# Designing a minibinder against a putative bacterial thermonuclease

Target sequence: MMFSVNIFSANMYKVLYVSDGDTVAVKKIENNKETGNLIKVRLYGIDAPELKQDYGYASKEFLMKLIRGKTVRIEGNKNDRYGRLLGTVYYSNENINEKMVATGNAWWYEKYDKKNTKLKQLQENAQKNKLGLFAKKGYITPWEFRKMKSNKK

Starting binder: DDDEEEVDLSMIEYLLSELASAPSSSSVRSIVLAVLQHLMQNVFGRSSDPIAREFRRFYRRVRSGALSDARAIARAAADLVRRYRRSR

The two are predicted to dock like this:
């Protein structure tokens, strides 16, 4: 038994800050202590509305209520070009990336996770039931919003 | 780019402000030091901005032990970050 607890603990993090609906800042937890540098985590496979986009603050607040200040498990070992850890976040054995999509608080980001049929189905259900961001007509994706913002600079 | 820096600075200011009022603990000091290291590495370490130079002098005093009260350090750093954001 001496190794199983240590292996599980090696993927544990304290959530210090929620930047938006798909990005958080954490510190690793080792031996019940916060340690090391700040790590920015991008929730893999999903894309939340930008803060300046409709529903952006609501998406951020939803994620804050779920995990800010909590100890979470994060699976993933790759960084994006900005140095963020690409990860799937678990709290109380619940997949938080999936919960964000299932509740209409983020989009499935097909470009980066094309074969994720569960995220696809969760998004389709959220759209059908007009959950979260899908409750208002005229919603646009975060990647389309970013294009519009970049063209107006 | 610009949005990422602003998001990062907002996160840092928030964290430092919260830590400045938090009860003393080894966790507070650890997080404060991690935040200062982040600022040094990613914002202020190589900048020619006068506020960045002020931060680097401040950071040296923290590392030397001349400043050791974690909450006071957090408050001072939050002020520097706030001033930097205003000067942009």
């Amino acid at each position: 038994m001496m190794f199983s607890v240590n292996i599980f603990s090696a993927n544990m993090y304290k959530v210090l800050y929620v930047s938006d609906g798909d990005t958080v800042a954490v510190k690793k937890i080792e031996n019940n202590k916060e340690t090391g540098n700040l790590i920015k985590v991008r929730l893999y496979g999903i894309d939340a509305p930008e803060l300046k986009q409709d529903y952006g603050y609501a998406s951020k607040e939803f994620l804050m209520k779920l995990i800010r200040g909590k100890t979470v498990r994060i699976e993933g070992n790759k960084n994006d070009r900005y140095g963020r850890l690409l990860g799937t976040v678990y709290y109380s054995n619940e997949n938080i990336n999936e919960k964000m999509v299932a509740t209409g608080n983020a989009w499935w980001y097909e470009k980066y996770d094309k074969k994720n049929t569960k995220l696809k189905q969760l998004q389709e259900n959220a759209q059908k039931n007009k959950l979260g961001l899908f409750a208002k007509k005229g919603y646009i994706t975060p990647w389309e919003f970013r294009k519009m913002k970049s063209n107006k600079k | 780019d610009d949005d990422e820096e602003e998001v990062d600075l907002s996160m840092i200011e928030y964290l430092l402000s919260e830590l400045a009022s938090a009860p003393s603990s080894s966790s507070v000091r650890s997080i404060v030091l991690a935040v200062l290291q982040h600022l040094m590495q990613n914002v202020f370490g190589r900048s020619s901005d006068p506020i960045a130079r002020e931060f680097r002098r401040f950071y040296r005093r923290v590392r030397s032990g001349a400043l050791s009260d974690a909450r006071a350090i957090a408050r001072a750093a939050a002020d520097l970050v706030r001033r930097y954001r205003r000067s942009r």

All structures and binding outcomes here are computed predictions, not measurements.

## Ser27Met, Ile31Val, His38Arg

Problem: The binder's loop residue Ser27 hydrogen-bonds to target Glu34. In its second helix, Ile31 rests against target Leu16 and Glu34, and His38 against target Leu38. What happens with methionine in place of Ser27, valine in place of Ile31 and arginine in place of His38?

Solution: Predicted binding is much weaker, with no reliable placement on the target. Losing a hydrogen-bonding hydroxyl and trimming a hydrophobic side chain may both contribute.

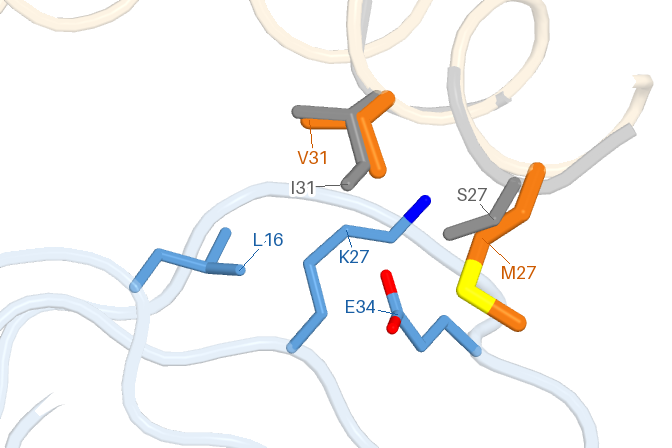
Binder Ile31Val and Ser27Met near target Leu16, Lys27 and Glu34, with old side chains gray, new ones orange and target residues blue. Only one of the repeated predictions is pictured each time, with dashes for its possible hydrogen bonds; the text counts only contacts that most of the models share.

## Glu4Asp, Ser10Glu, Met11Asn

Problem: In the binder's first helix, Glu4 touches target Tyr82, Ser10 has no lasting partner, and Met11 lies against target Tyr17 and Ala25. How does aspartate in place of Glu4 fare, with glutamate replacing Ser10 and asparagine replacing Met11?

Solution: The variant is computed to be highly unfavorable, and its position is uncertain. Asparagine may give up methionine's packing without gaining a charged partner.

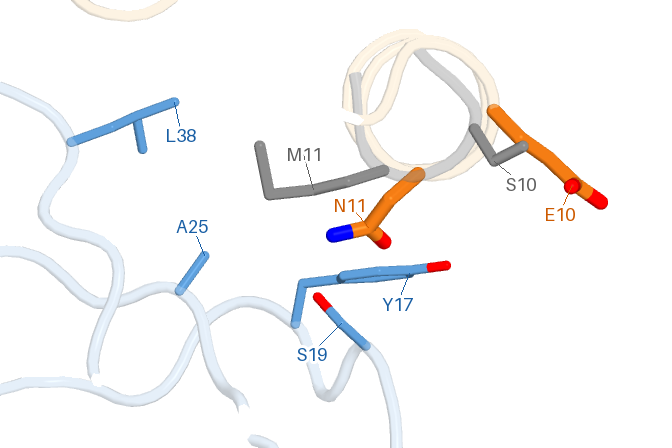
Binder Met11Asn and Ser10Glu near target Tyr17 and Ala25.

## Met11Phe, Ile12Val, Ser30Ala

Problem: Binder Ile12, next to Met11, grazes target Leu38, while binder Ser30 hydrogen-bonds to target Lys27. What follows from phenylalanine in place of Met11, valine in place of Ile12 and alanine in place of Ser30?

Solution: Predicted binding is sharply reduced, and no convincing complex forms. Alanine lacks serine's hydroxyl, though either other substitution could be responsible.

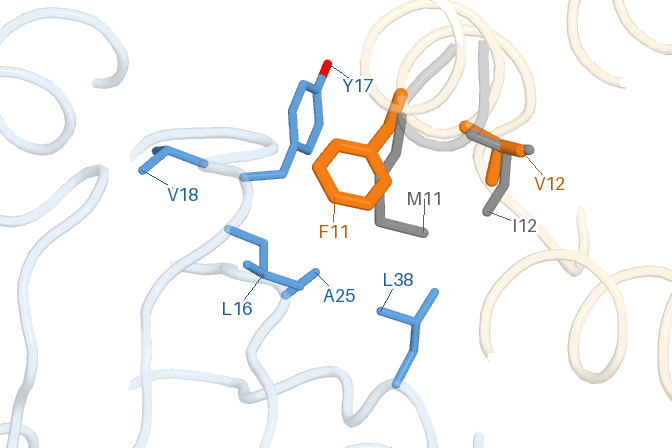
Binder Met11Phe and Ile12Val near target Tyr17, Ala25 and Leu38.

## Asp3Ser, Ser10Met, Ala34Tyr

Problem: Binder Asp3 and Ser10 lack stable contacts, while Ala34, in the second helix, sits against target Lys27 and Asn37. How does tyrosine in place of Ala34 do, alongside serine replacing Asp3 and methionine replacing Ser10?

Solution: Predicted binding is weaker, with no dependable pose. The ring may crowd a space suited to alanine.

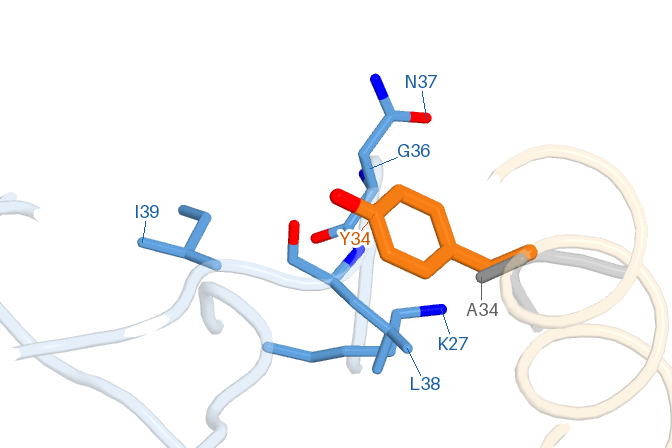
Binder Ala34Tyr near target Lys27 and Asn37.

## Ser10Phe, Met11Tyr, Gln37Glu

Problem: Binder Gln37, in the second helix, only brushes target Asn37. What does glutamate in place of Gln37 do, with phenylalanine replacing Ser10 and tyrosine replacing Met11?

Solution: The combination is predicted to be very damaging, leaving the binding mode unresolved. Two neighboring rings may fit poorly near target Tyr17.

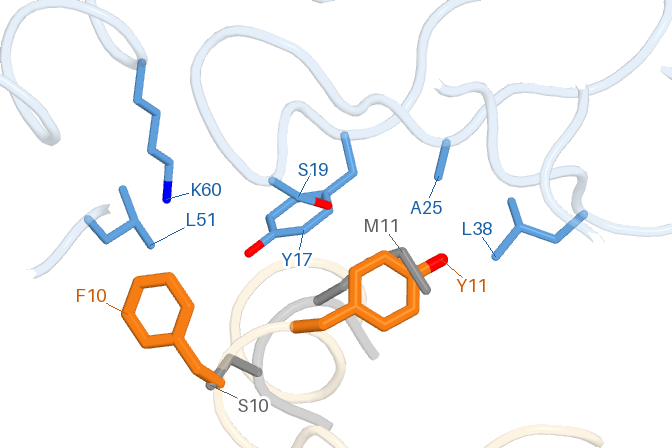
Binder Met11Tyr and Ser10Phe near target Tyr17, Leu51 and Lys60.

## Asp3Glu, Met11Arg, Ala34Pro

Problem: Binder Met11 and Ala34 both touch the target, whereas Asp3 has no regular partner. What about glutamate in place of Asp3, arginine in place of Met11 and proline in place of Ala34?

Solution: Predicted binding is essentially unchanged, but the binder docks differently. Its Arg11 approaches the similarly charged target Arg68, Pro34 grazes target Tyr17, and Glu3 stays unpaired. These contacts do not explain the tolerance, and the starting binder remains the parent sequence.

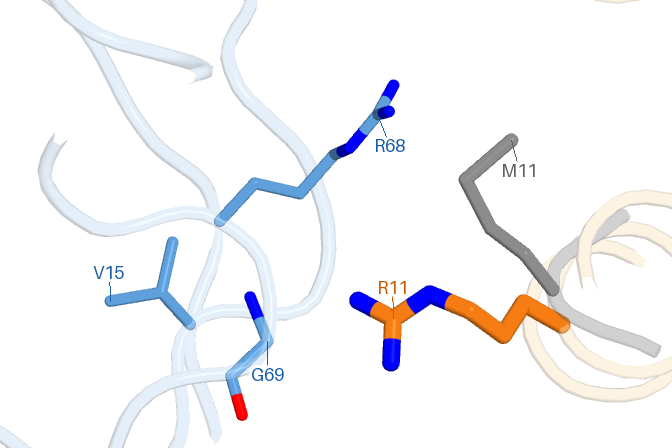
Binder Met11Arg near target Val15, Arg68 and Gly69.

## Asp3Glu, Met11Leu, Gln37Ser

Problem: Of binder Asp3, Met11 and Gln37, only Met11 has substantial contacts, with target Tyr17 and Ala25. How does leucine in place of Met11 fare, with glutamate replacing Asp3 and serine replacing Gln37?

Solution: Predicted binding is reduced, and the placement is unreliable. Hydrophobicity at position 11 seems insufficient, although the other substitutions cloud the picture.

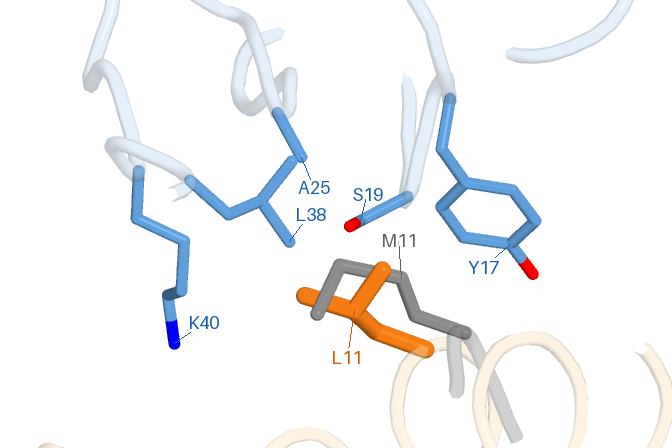
Binder Met11Leu near target Tyr17 and Ala25.

## Ala34Gln

Problem: Binder Ala34 nestles against target Lys27 and Asn37. What is the effect of glutamine in place of Ala34?

Solution: This substitution alone makes predicted binding much weaker, with no clear pose. As with tyrosine, a longer side chain probably lacks room.

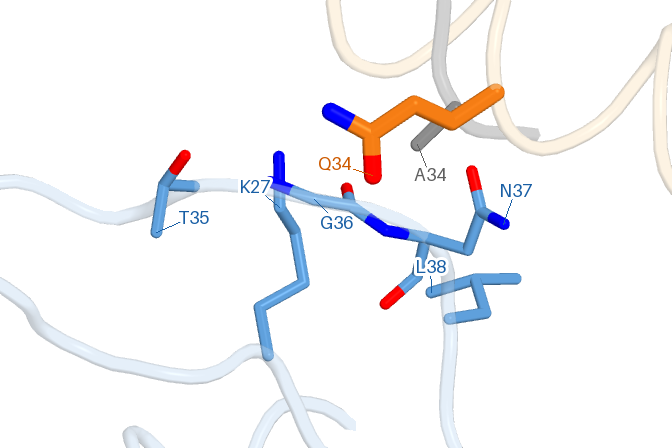
Binder Ala34Gln near target Lys27, Gly36 and Asn37.

## Asp8Glu, Met11Asp, His38Tyr

Problem: Binder Asp8, in the first helix, forms a salt bridge with target Lys40. Binder Met11 touches target Tyr17 and Ala25, and His38 touches target Leu38. What comes of glutamate in place of Asp8, aspartate in place of Met11 and tyrosine in place of His38?

Solution: Predicted binding is far stronger, and this variant becomes the parent sequence. In a shifted pose, Glu8 keeps the Lys40 bridge while also hydrogen-bonding to and packing against target Tyr17. Asp11 touches that ring and pairs with target Lys60, and Tyr38 rests on target Leu38.

Elsewhere, binder Asp3 gains a salt bridge to target Lys52, though binder Glu4 nears the negative target Glu50. Binder Tyr14 and Leu15 lose packing, and Ser30 loses a backbone hydrogen bond. Matching acids to the target's lysines plausibly drives the gain, but no substitution can be credited alone.

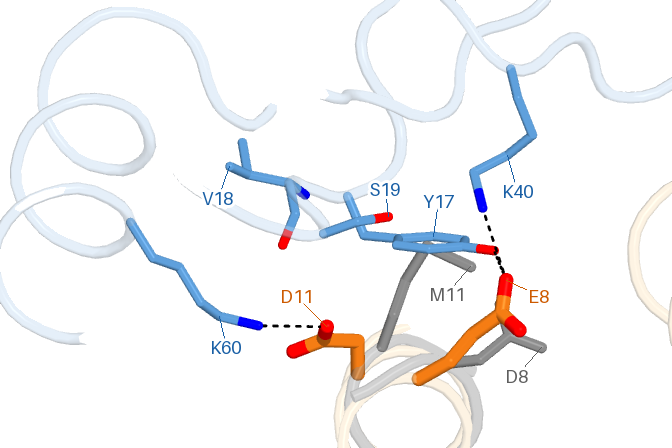
Binder Met11Asp and Asp8Glu near target Tyr17, Lys40 and Lys60.

## Leu15His

Problem: Binder Leu15, in the first helix, now just skims target Leu16 and Tyr17. What does histidine in place of Leu15 do?

Solution: It is predicted to be severely damaging, and the docking becomes uncertain. Such light contacts hardly explain this; leucine may also support the binder's fold.

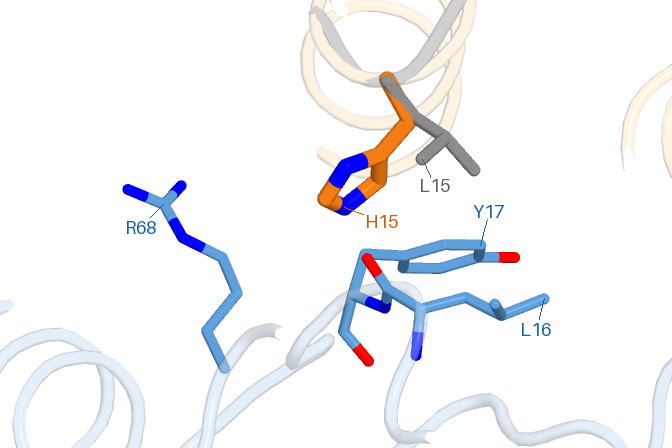
Binder Leu15His near target Leu16, Tyr17 and Arg68.

## Ser10Asp, Asp11Met, Tyr38Lys

Problem: Binder Asp11 engages target Tyr17 and Lys60, Tyr38 covers target Leu38, and Ser10 remains free. What happens with aspartate in place of Ser10, methionine in place of Asp11 and lysine in place of Tyr38?

Solution: Predicted binding is greatly reduced, without a trustworthy pose. Methionine cannot form the salt bridge, and lysine may suit a leucine partner less than a ring does.

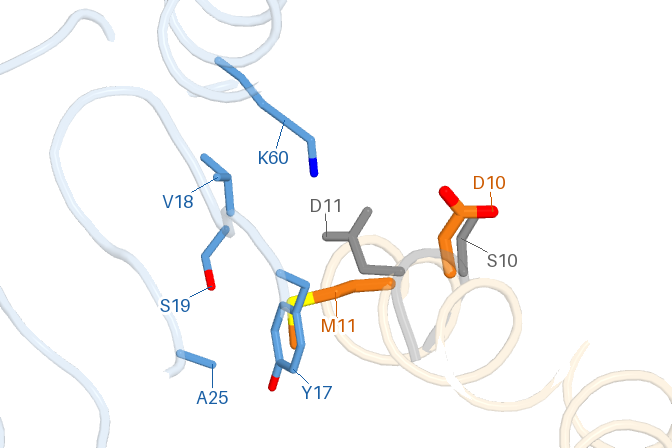
Binder Asp11Met and Ser10Asp near target Tyr17 and Lys60.

## Val28Pro

Problem: Binder Val28, at the start of the second helix, has no persistent target contact. How does proline in place of Val28 fare?

Solution: Predicted binding is improved, making this the new parent sequence. Pro28 has no steady partner either. Binder Ala34 gains packing against target Asn37, while binder Ser27 and Ser30 lose hydrogen bonds to target Glu34 and Lys27, respectively. Proline often suits a helix's first turn, so it may help by stiffening the backbone.

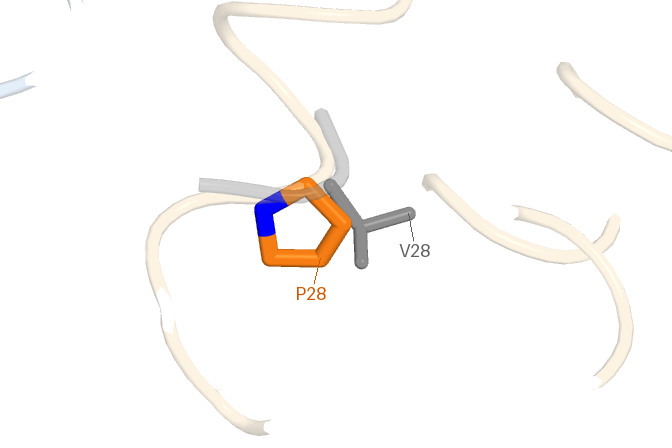
Binder Val28Pro, with no target residue close enough to draw.

## Asp11Glu, Leu15Pro, Tyr38Phe

Problem: Binder Asp11 pairs with target Lys60, Leu15 skims target Leu16 and Tyr17, and Tyr38 meets target Leu38. What about glutamate in place of Asp11, proline in place of Leu15 and phenylalanine in place of Tyr38?

Solution: The variant is computed to be strongly unfavorable and finds no settled position. Proline within a helix breaks backbone hydrogen bonding, making it a likelier cause than the two conservative substitutions.

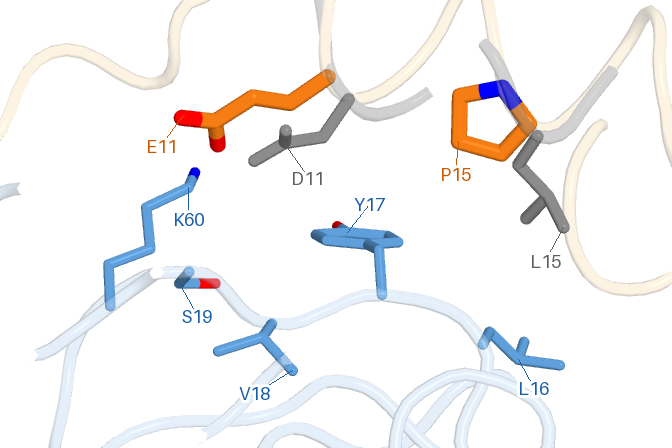
Binder Asp11Glu and Leu15Pro near target Leu16, Tyr17 and Lys60.

## Val7Glu, Ile12Val, Ala34Leu

Problem: In the binder's first helix, Val7 now leans on target Leu51 and Ile12 on target Tyr17. Binder Ala34 meets target Lys27 and Asn37. What follows from glutamate in place of Val7, valine in place of Ile12 and leucine in place of Ala34?

Solution: Predicted binding is far weaker, with no credible complex. A charge against Leu51 and added bulk at binder position 34 are both plausible causes.

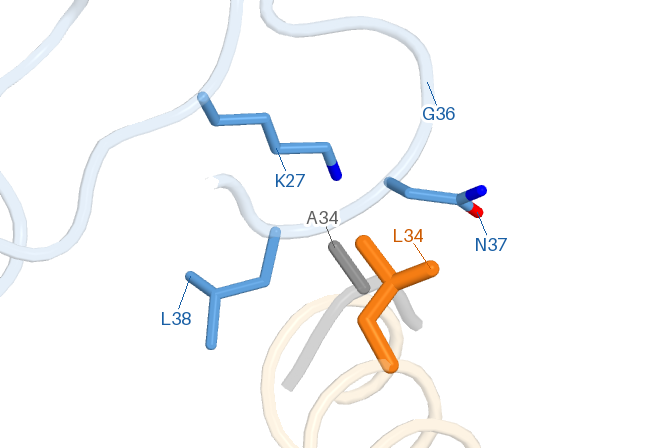
Binder Ala34Leu near target Lys27 and Asn37.

## Glu8Asn, Ile12Val, Ile31Val

Problem: Binder Glu8 engages target Tyr17 and Lys40, Ile12 touches target Tyr17, and Ile31 touches target Leu16 and Glu34. How does asparagine in place of Glu8 do, with valine replacing both isoleucines?

Solution: These substitutions are predicted to be highly damaging, and the pose is doubtful. Neutral asparagine forfeits the salt bridge, and the shorter valines probably loosen packing.

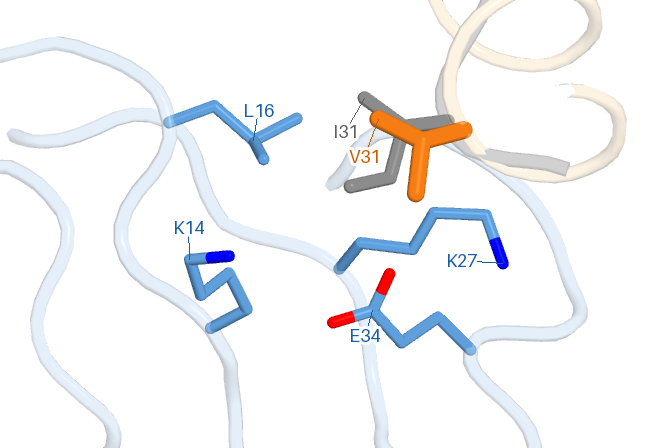
Binder Ile31Val near target Leu16 and Glu34.

## What the predictions favor

The best design carries Glu8, Asp11, Pro28 and Tyr38. Its interface is confidently modelled, and its predicted binding is far stronger than the starting binder's.

Final binder: DDDEEEVELSDIEYLLSELASAPSSSSPRSIVLAVLQYLMQNVFGRSSDPIAREFRRFYRRVRSGALSDARAIARAAADLVRRYRRSR

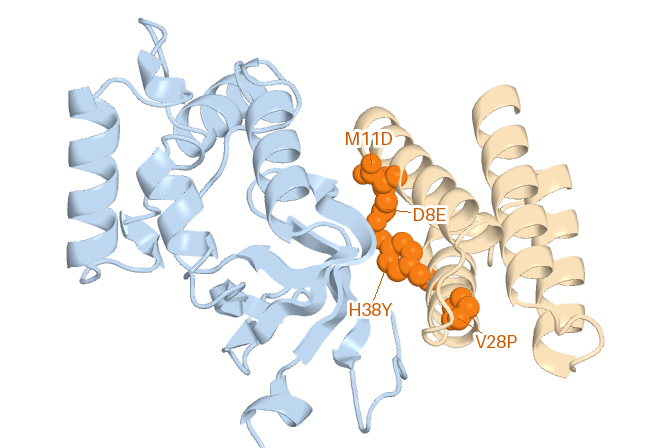
The final complex, with the target pale blue, the binder pale orange and substituted side chains as orange spheres.

The predictions favor acidic binder residues facing the target's lysines: Asp1 and Asp3 at Lys52, Glu8 at Lys40 and Asp11 at Lys60. Target Tyr17 is a hub, touched by binder Glu8, Asp11 and Ile12.

Hydrophobic or aromatic side chains supply packing, with binder Val7 on target Leu51, Ile31 on target Leu16 and Tyr38 on target Leu38. Polar binder residues Ser30 and Gln37 hydrogen-bond to the target's Glu34 backbone and Asn37, respectively. Away from the interface, proline is favored at binder position 28.

The clearest things to avoid in the binder are lengthening Ala34 and disturbing Leu15, each damaging to predicted binding in a single substitution. Removing the charges at positions 8 and 11 or shortening Ile12 and Ile31 also looks unfavorable, though those changes appear only in combinations.